# Side-chain choices in a nanobody against ribosomal protein eL18

The target is large ribosomal subunit protein eL18: MSSKTNPRLNDLIAELKSTSRETDADVWQDIADRLEKPRRTHAEVNLGRIERYAREEETVVVPGKVLGSGALQKNVTVAAVDFSSSAETKIDQVGETVPLEHVLEENPDGANVRVIR

The starting nanobody, numbered sequentially along its chain: ELQLVESGGGLVQAGGSLTVSCAASGFTAEYYAVGWSRQAPGKERELVAYILFKGNTYYEDTVKGRFTISRDNAKNTLYLQMNSLKPEDTAMYYCARLKSYLTDSFYWGQGTQVTVSG

This is the structural model for those sequences.
Amino acid sequence: MSSKTNPRLNDLIAELKSTSRETDADVWQDIADRLEKPRRTHAEVNLGRIERYAREEETVVVPGKVLGSGALQKNVTVAAVDFSSSAETKIDQVGETVPLEHVLEENPDGANVRVIR
Amino acid sequence: ELQLVESGGGLVQAGGSLTVSCAASGFTAEYYAVGWSRQAPGKERELVAYILFKGNTYYEDTVKGRFTISRDNAKNTLYLQMNSLKPEDTAMYYCARLKSYLTDSFYWGQGTQVTVSG
């Protein structure tokens, strides 16, 4: 019983694993494995890093928190398990923030998904 | 900016029914885990019901079978239908949206008071 005190995170991890099995998309299992690790090992990714590595109109998944340092001018959809307020504001000016569950529904086979960690 | 505006609270007799609603703006409620919490006098706030992106619902044990959460995606509005109300259901009811999976934290509205007499 690895995380009974955080039921929303546990539900998300289970959904990632289920989707990976259903679609044979290894990306969701990889993200689930990262989120199961201690919180201190979760990604913390600033906008500058997203700008550097993402491509226009991609869906970016961060297995952790997105922070607001730097600039983002690319039109990308960004999903994560948390956003700072400044990150959410800046992303929504040029692209879109969504919860990670939304990406599982829209892109269950992992098409057009780029993991940035 | 994100806003959660509750309405529909009031005074109701024990055994009665009441529906509270929450108008959401600044985000698409369909995409998020959204729900209701309540805080009774002298008690900590507790999550009462929520609905996930795929439509799965959760209810706190003491309200199961009496309360029904729903949402109208076209209106970006969340509802809590409360039946068979008891005096212990008296509380301020808050609309909620999940903020962080990491801290299991929520954004809250200002609340609407439900008072059950009898």

Every structure here is predicted, and every binding outcome is computed from those structures rather than measured.

## Candidate 1: Y32→T, D104→E and Y107→H

Q: Binder Y32 in CDR1 rests on target P99. In CDR3, D104 touches target N6 and forms a salt bridge with target R8, while Y107 grazes target E88. If we introduce Y32→T, D104→E and Y107→H, should we expect improvement?

A: No, expect a steep decline. No reliable pose emerges, and no single mutation can be blamed. The start remains the best design so far.

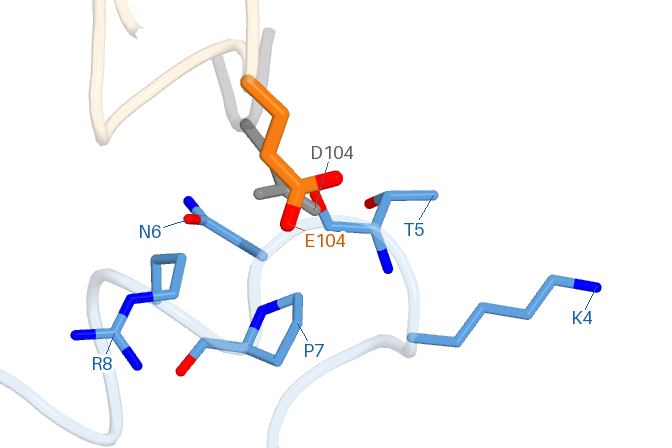
D104→E near target N6, P7 and R8, with the old side chain gray, the new one orange and target residues blue. In every panel, a dashed line is a polar contact in that particular model; a bond that most other predictions lack is treated as absent in the text.

## Candidate 2: K54→R

Q: Binder K54 in CDR2 lies against E15 on a target helix, forming a salt bridge. Does K54→R weaken or strengthen predicted binding?

A: Neither, so it is not kept. Arginine preserves the charge and the bridge, which probably explains the tie. Elsewhere, binder R97 loses its bridge to target E88.

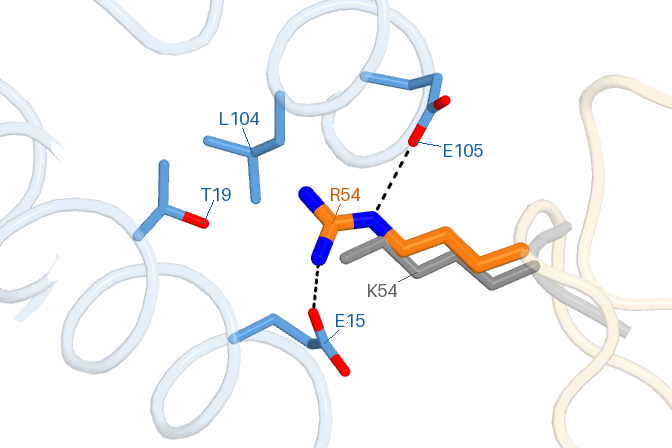
K54→R beside target E15 and T19.

## Candidate 3: Y101→G

Q: Binder Y101 in CDR3 nestles among target R8, L9, L12, V81 and E101, hydrogen bonding to E101 and, through its backbone, to target N6 and V81. Does Y101→G reduce the predicted hold?

A: Yes, sharply, and it is dropped. The binder has no dependable placement, likely because glycine leaves a largely hydrophobic patch uncovered and makes the loop floppier.

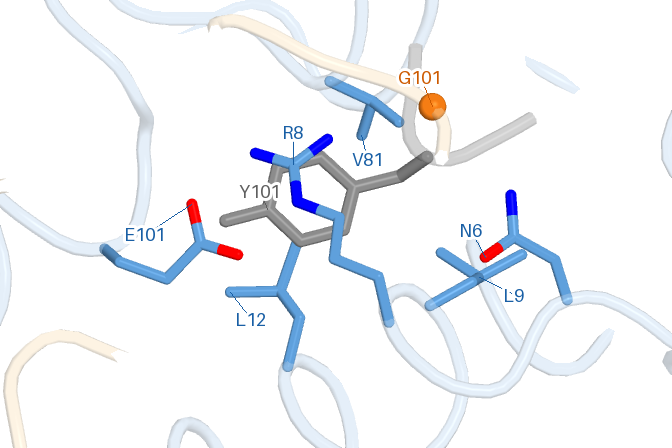
Y101→G among target R8, L9, L12, V81 and E101.

## Candidate 4: Y31→F

Q: Binder Y31 in CDR1 leans on target P99 and H102. True or false: Y31→F boosts predicted affinity.

A: False; it stays about level, and tyrosine remains. Phenylalanine touches the same residues, suggesting that the hydroxyl adds little in this pose.

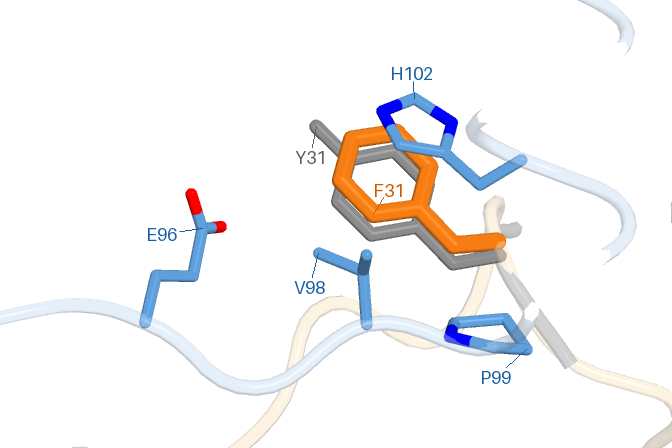
Y31→F beside target P99 and H102.

## Candidate 5: K54→H, Y101→R and T103→W

Q: Binder K54 pairs with target E15, Y101 covers the patch around target L9 and V81, and T103 in CDR3 brushes target R39. Should we expect K54→H, Y101→R and T103→W to improve the binder?

A: No, expect a large decline, with no trustworthy pose, so none is kept. Arginine may sit badly among hydrophobic residues beside target R8, but its effect is not isolated.

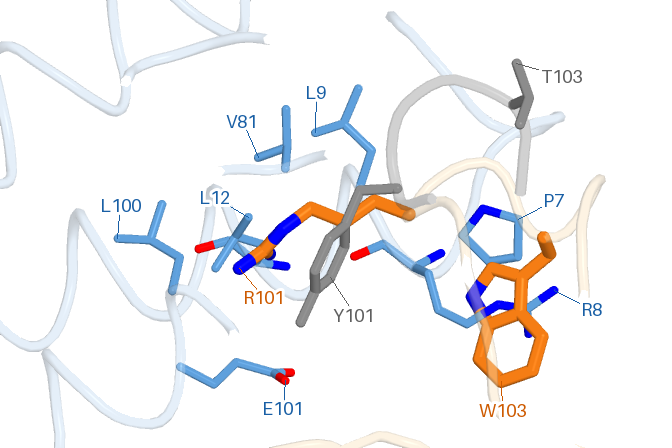
Y101→R and T103→W laid onto the earlier pose, near target R8, L9, L12 and V81.

## Candidate 6: F53→Y, R97→Q and Y101→D

Q: Binder F53 in CDR2 lies along the target helix bearing E101, H102 and E105. In CDR3, R97 bridges to target E88 and Y101 covers target L9 and L12. Do F53→Y, R97→Q and Y101→D weaken or strengthen predicted binding?

A: They weaken it and are set aside. The pose is uncertain, so contacts cannot tell us which mutation matters.

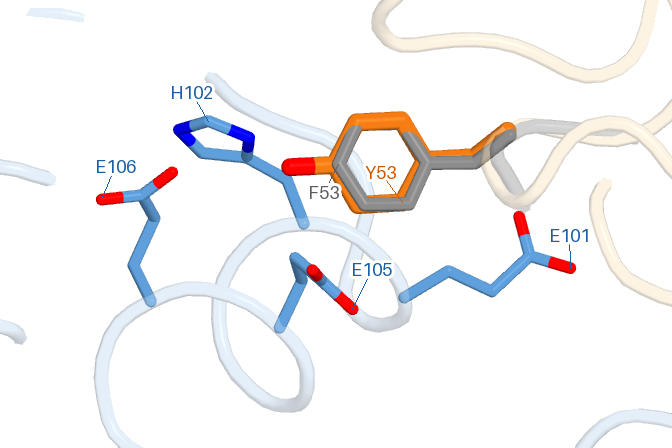
F53→Y laid onto the earlier pose, beside target E101, H102 and E105.

## Candidate 7: R97→Y

Q: Binder R97, at the start of CDR3, forms a salt bridge with target E88. May I ask whether R97→Y loosens the modelled grip?

A: Yes, greatly, leaving no clear pose, so arginine stays. Candidate 2 loses the same bridge at no evident cost, so the trouble may be fitting a rigid ring at the loop's base.

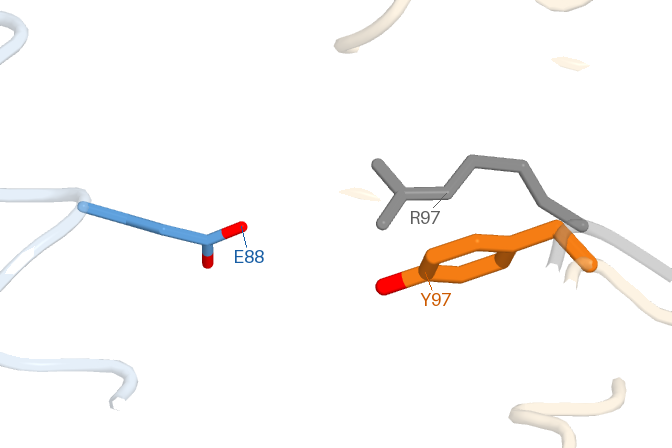
R97→Y near target E88.

## Candidate 8: L98→K

Q: Binder L98 in CDR3 sits against target R8. True or false: L98→K raises predicted affinity.

A: False; it falls steeply, and leucine stays. No convincing pose is found, but repulsion between the new lysine and target R8 is a plausible cause.

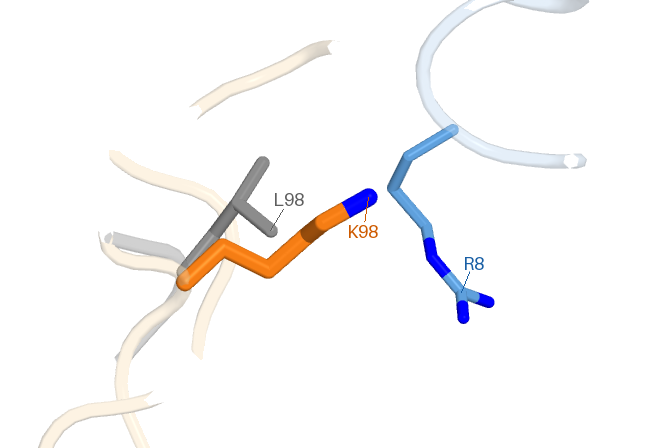
L98→K laid onto the earlier pose, next to target R8.

## Candidate 9: Y101→D

Q: Binder Y101 contacts target R8, L9, L12 and V81 and hydrogen bonds to target E101. If we introduce Y101→D alone, should we expect improvement?

A: No, expect a severe decline and no settled pose. Tyrosine stays. Like glycine, aspartate probably cannot replace the ring's packing, and it would bring negative charge near target E101.

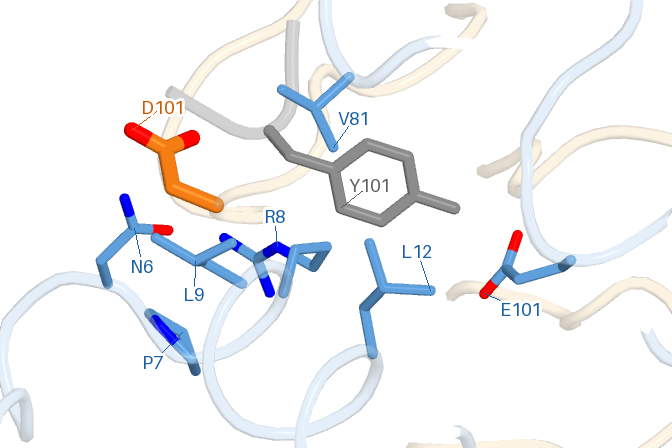
Y101→D laid onto the earlier pose, among target R8, L9, L12 and E101.

## Candidate 10: K54→W, K99→I and L102→H

Q: Binder K54 and K99 form salt bridges with target E15 and D82, respectively. In CDR3, L102 touches target H42, V81 and D82, and its backbone hydrogen bonds to target N6. Do K54→W, K99→I and L102→H weaken or strengthen predicted binding?

A: They weaken it, and none carries forward. Removing positive charges that face acidic residues may contribute, but the pose is unreliable and the effects cannot be separated.

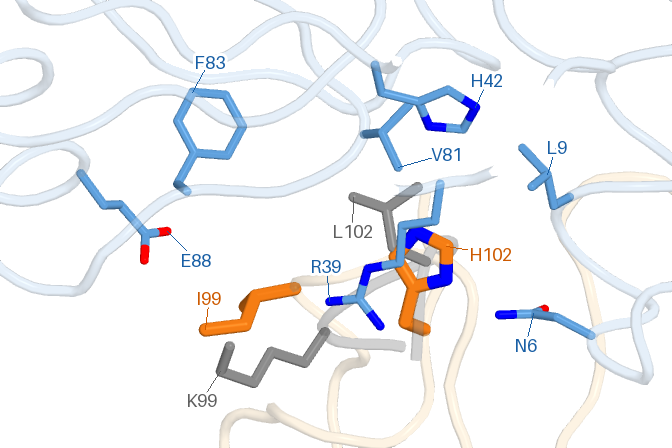
L102→H and K99→I near target R39, H42, V81 and E88.

## Candidate 11: Y31→Q

Q: The ring of binder Y31 meets target P99 and H102. Does Y31→Q reduce the predicted hold?

A: No, it is essentially unaffected, and the mutation is not kept. Glutamine retains both contacts and hydrogen bonds to target H102. Binder R97 and K99 lose their salt bridges, possibly offsetting that gain.

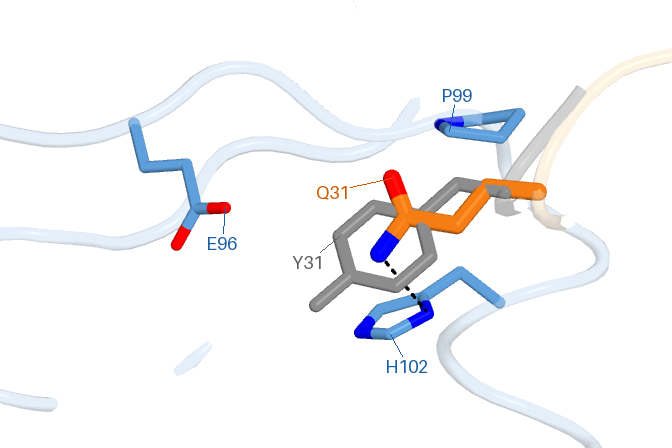
Y31→Q beside target P99 and H102.

## Candidate 12: F106→Y

Q: Binder F106 in CDR3 presses against target R8. True or false: F106→Y boosts predicted affinity.

A: False; it stays about level, and phenylalanine remains. Tyrosine only skims target R8, suggesting that close packing here is dispensable.

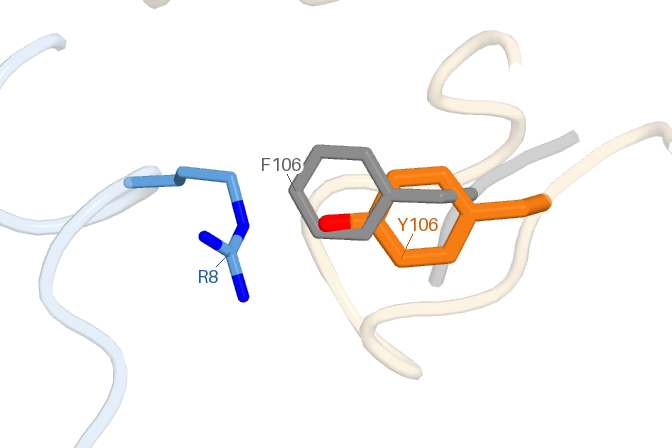
F106→Y near target R8.

## Candidate 13: D104→Y

Q: Binder D104 touches target N6 and pairs with the charge of target R8. If we introduce D104→Y, should we expect a better binder?

A: No, expect a much poorer one, with no credible pose. Trading a small counter-charge for a bulky ring probably disrupts the fit around target R8. The start is still the best design so far.

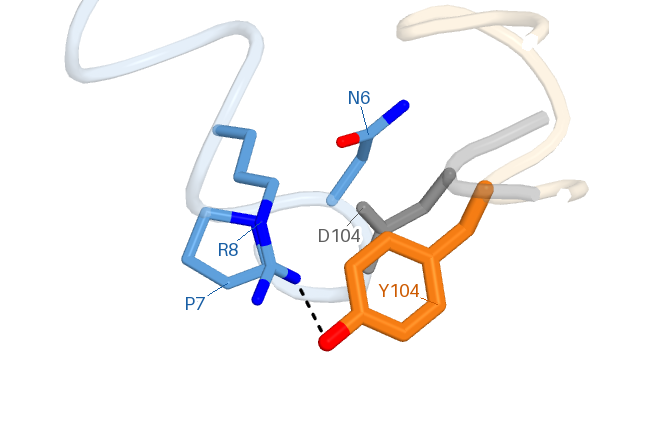
D104→Y beside target N6, P7 and R8.

## Candidate 14: E30→R, K54→R and L102→Y

Q: Binder E30 in CDR1 has no lasting target contact, K54 pairs with target E15, and L102 touches target N6, H42, V81 and D82. Do E30→R, K54→R and L102→Y weaken or strengthen predicted binding?

A: They strengthen it, and all three enter the best design so far. Binder R30 forms a salt bridge with target E105, while R54 bridges to target E15 and E22 and hydrogen bonds to target T19. Binder Y102 gives up the backbone bond to target N6 but adds contacts with target R39 and G64 and a hydrogen bond to target H42.

The arginines plausibly suit these acidic helices. K54→R alone changes little, so the gain likely needs at least one of the other mutations.

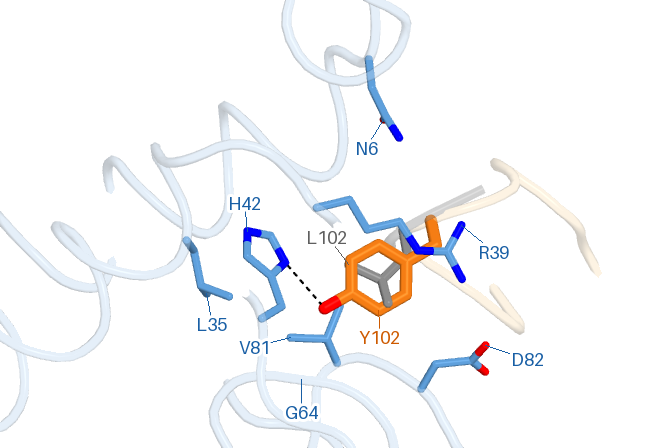
L102→Y among target R39, H42, G64, V81 and D82.

## Candidate 15: F53→K

Q: Binder F53 now rests against target E15 and E101. Might I ask whether F53→K reduces the predicted hold?

A: Yes, it does, and phenylalanine stays. Lysine keeps both contacts and bridges to target E15, but binder R54 loses its links to target T19 and E22. The added charge apparently cannot make up for losing the ring and unsettling a neighbour.

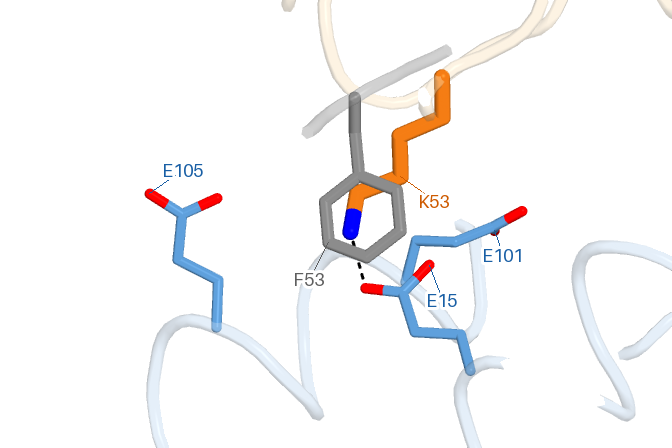
F53→K near target E15, E101 and E105.

## Candidate 16: Y101→D, Y102→P and S105→E

Q: In CDR3, binder Y101 covers the patch around target L9, Y102 lies against target R39, H42 and V81, and S105 makes no consistent contact. True or false: Y101→D, Y102→P and S105→E raise predicted affinity.

A: False; it goes down, and they are dropped. The pose shifts, with binder D101 bridging to target R39 while binder P102 and E105 find no stable partner. Losing both rings is a likely cause, though no mutation is isolated here.

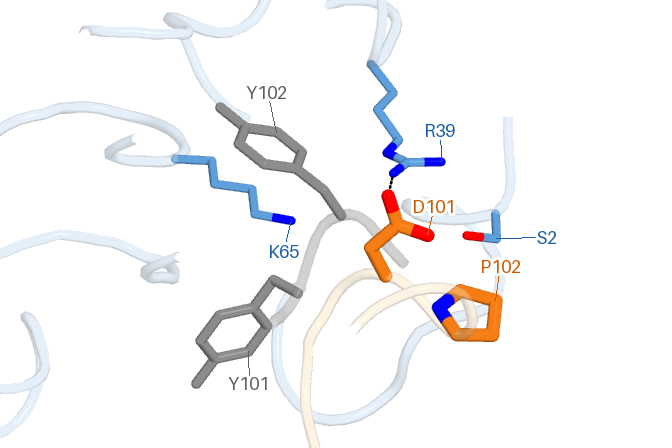
Y102→P and Y101→D near target S2, R39 and K65, with the old binder laid onto the new pose.

## Candidate 17: A33→L

Q: Binder A33 in CDR1 makes no persistent target contact. If we introduce A33→L, should we expect improvement?

A: Yes, improvement is expected, and A33→L joins the best design so far. Leucine reaches target R8 as binder L98 loses that contact, and binder Y31 settles against target E106. The longer side chain probably fits the arginine's hydrocarbon stem where alanine falls short.

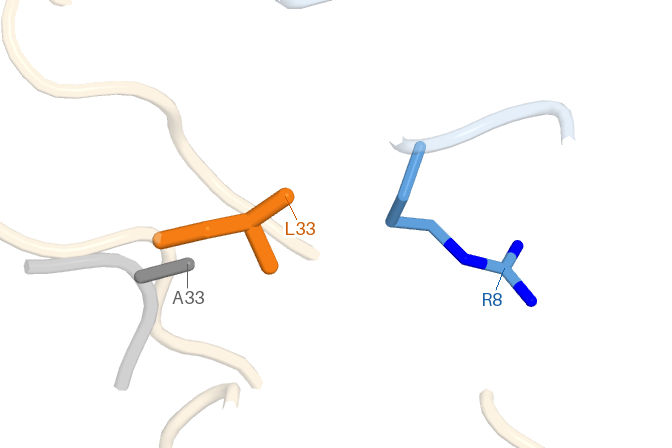
A33→L beside target R8.

## Candidate 18: F53→N

Q: Binder F53 now contacts target E15, E101, L104 and E105. Does F53→N weaken or strengthen predicted binding?

A: It weakens it and is not kept. Asparagine reaches only target E101. Together with the lysine result, this suggests that a broad ring suits this spot despite its acidic surroundings.

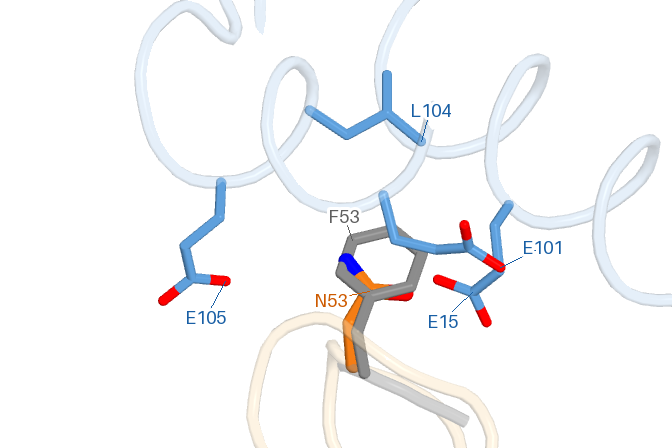
F53→N near target E15, E101, L104 and E105.

## Candidate 19: Y102→H

Q: Binder Y102 touches target R39, H42, G64, V81 and D82, with a hydrogen bond to H42. Does Y102→H reduce the predicted hold?

A: No, the predicted hold becomes much firmer, and the mutation is kept. Histidine touches only target R39 and V81, so its own contacts do not explain the gain. The pose shifts, and binder Y31 leaves target E106 for target P99 and E101, adding a backbone hydrogen bond to target R8.

The smaller ring may let the whole binder seat better. Candidate 10 also has histidine here, but alongside other mutations in a different background.

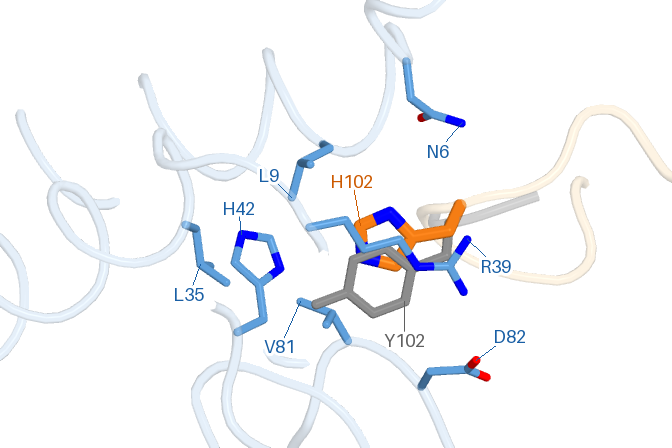
Y102→H among target R39, H42, V81 and D82.

## What this target wants from a binder

Candidate 19 is the best design overall, carrying E30→R, A33→L, K54→R and L102→H: ELQLVESGGGLVQAGGSLTVSCAASGFTARYYLVGWSRQAPGKERELVAYILFRGNTYYEDTVKGRFTISRDNAKNTLYLQMNSLKPEDTAMYYCARLKSYHTDSFYWGQGTQVTVSG

It is predicted to bind far better than the start, and its interface is modelled with confidence.

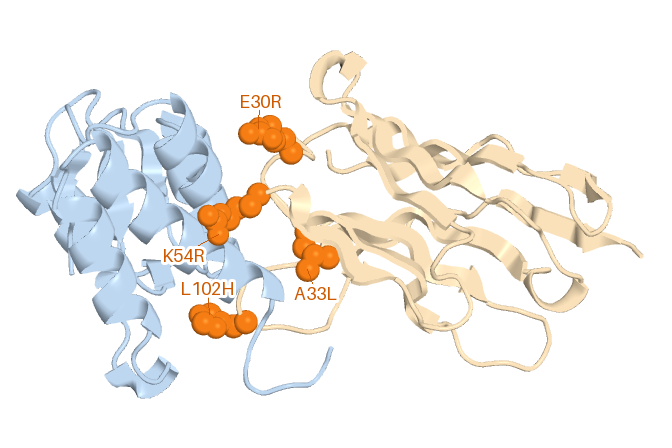
The whole final complex, with the target pale blue, the binder pale orange and the side chains from E30→R, A33→L, K54→R and L102→H as orange spheres.

The predictions favor tyrosine at binder position 101, covering target R8, L9, L12 and V81 while hydrogen bonding to target E101. They also favor phenylalanine at binder position 53, between target E15 and E101, and histidine over tyrosine at binder position 102.

Around target R8, the preferred binder offers uncharged packing from Y32, L33 and L98. On the acidic helices, binder R30 and R54 pair with target E105 and E15, although neither is shown to help alone. Binder positions 31 and 106 tolerate the mutations tried in the starting design, but Y31 is much more engaged in the final pose.

The predictions argue against glycine or charged residues at binder position 101, lysine or asparagine at 53, and lysine at 98. They also disfavor tyrosine in place of binder R97 or D104, at least in the starting design.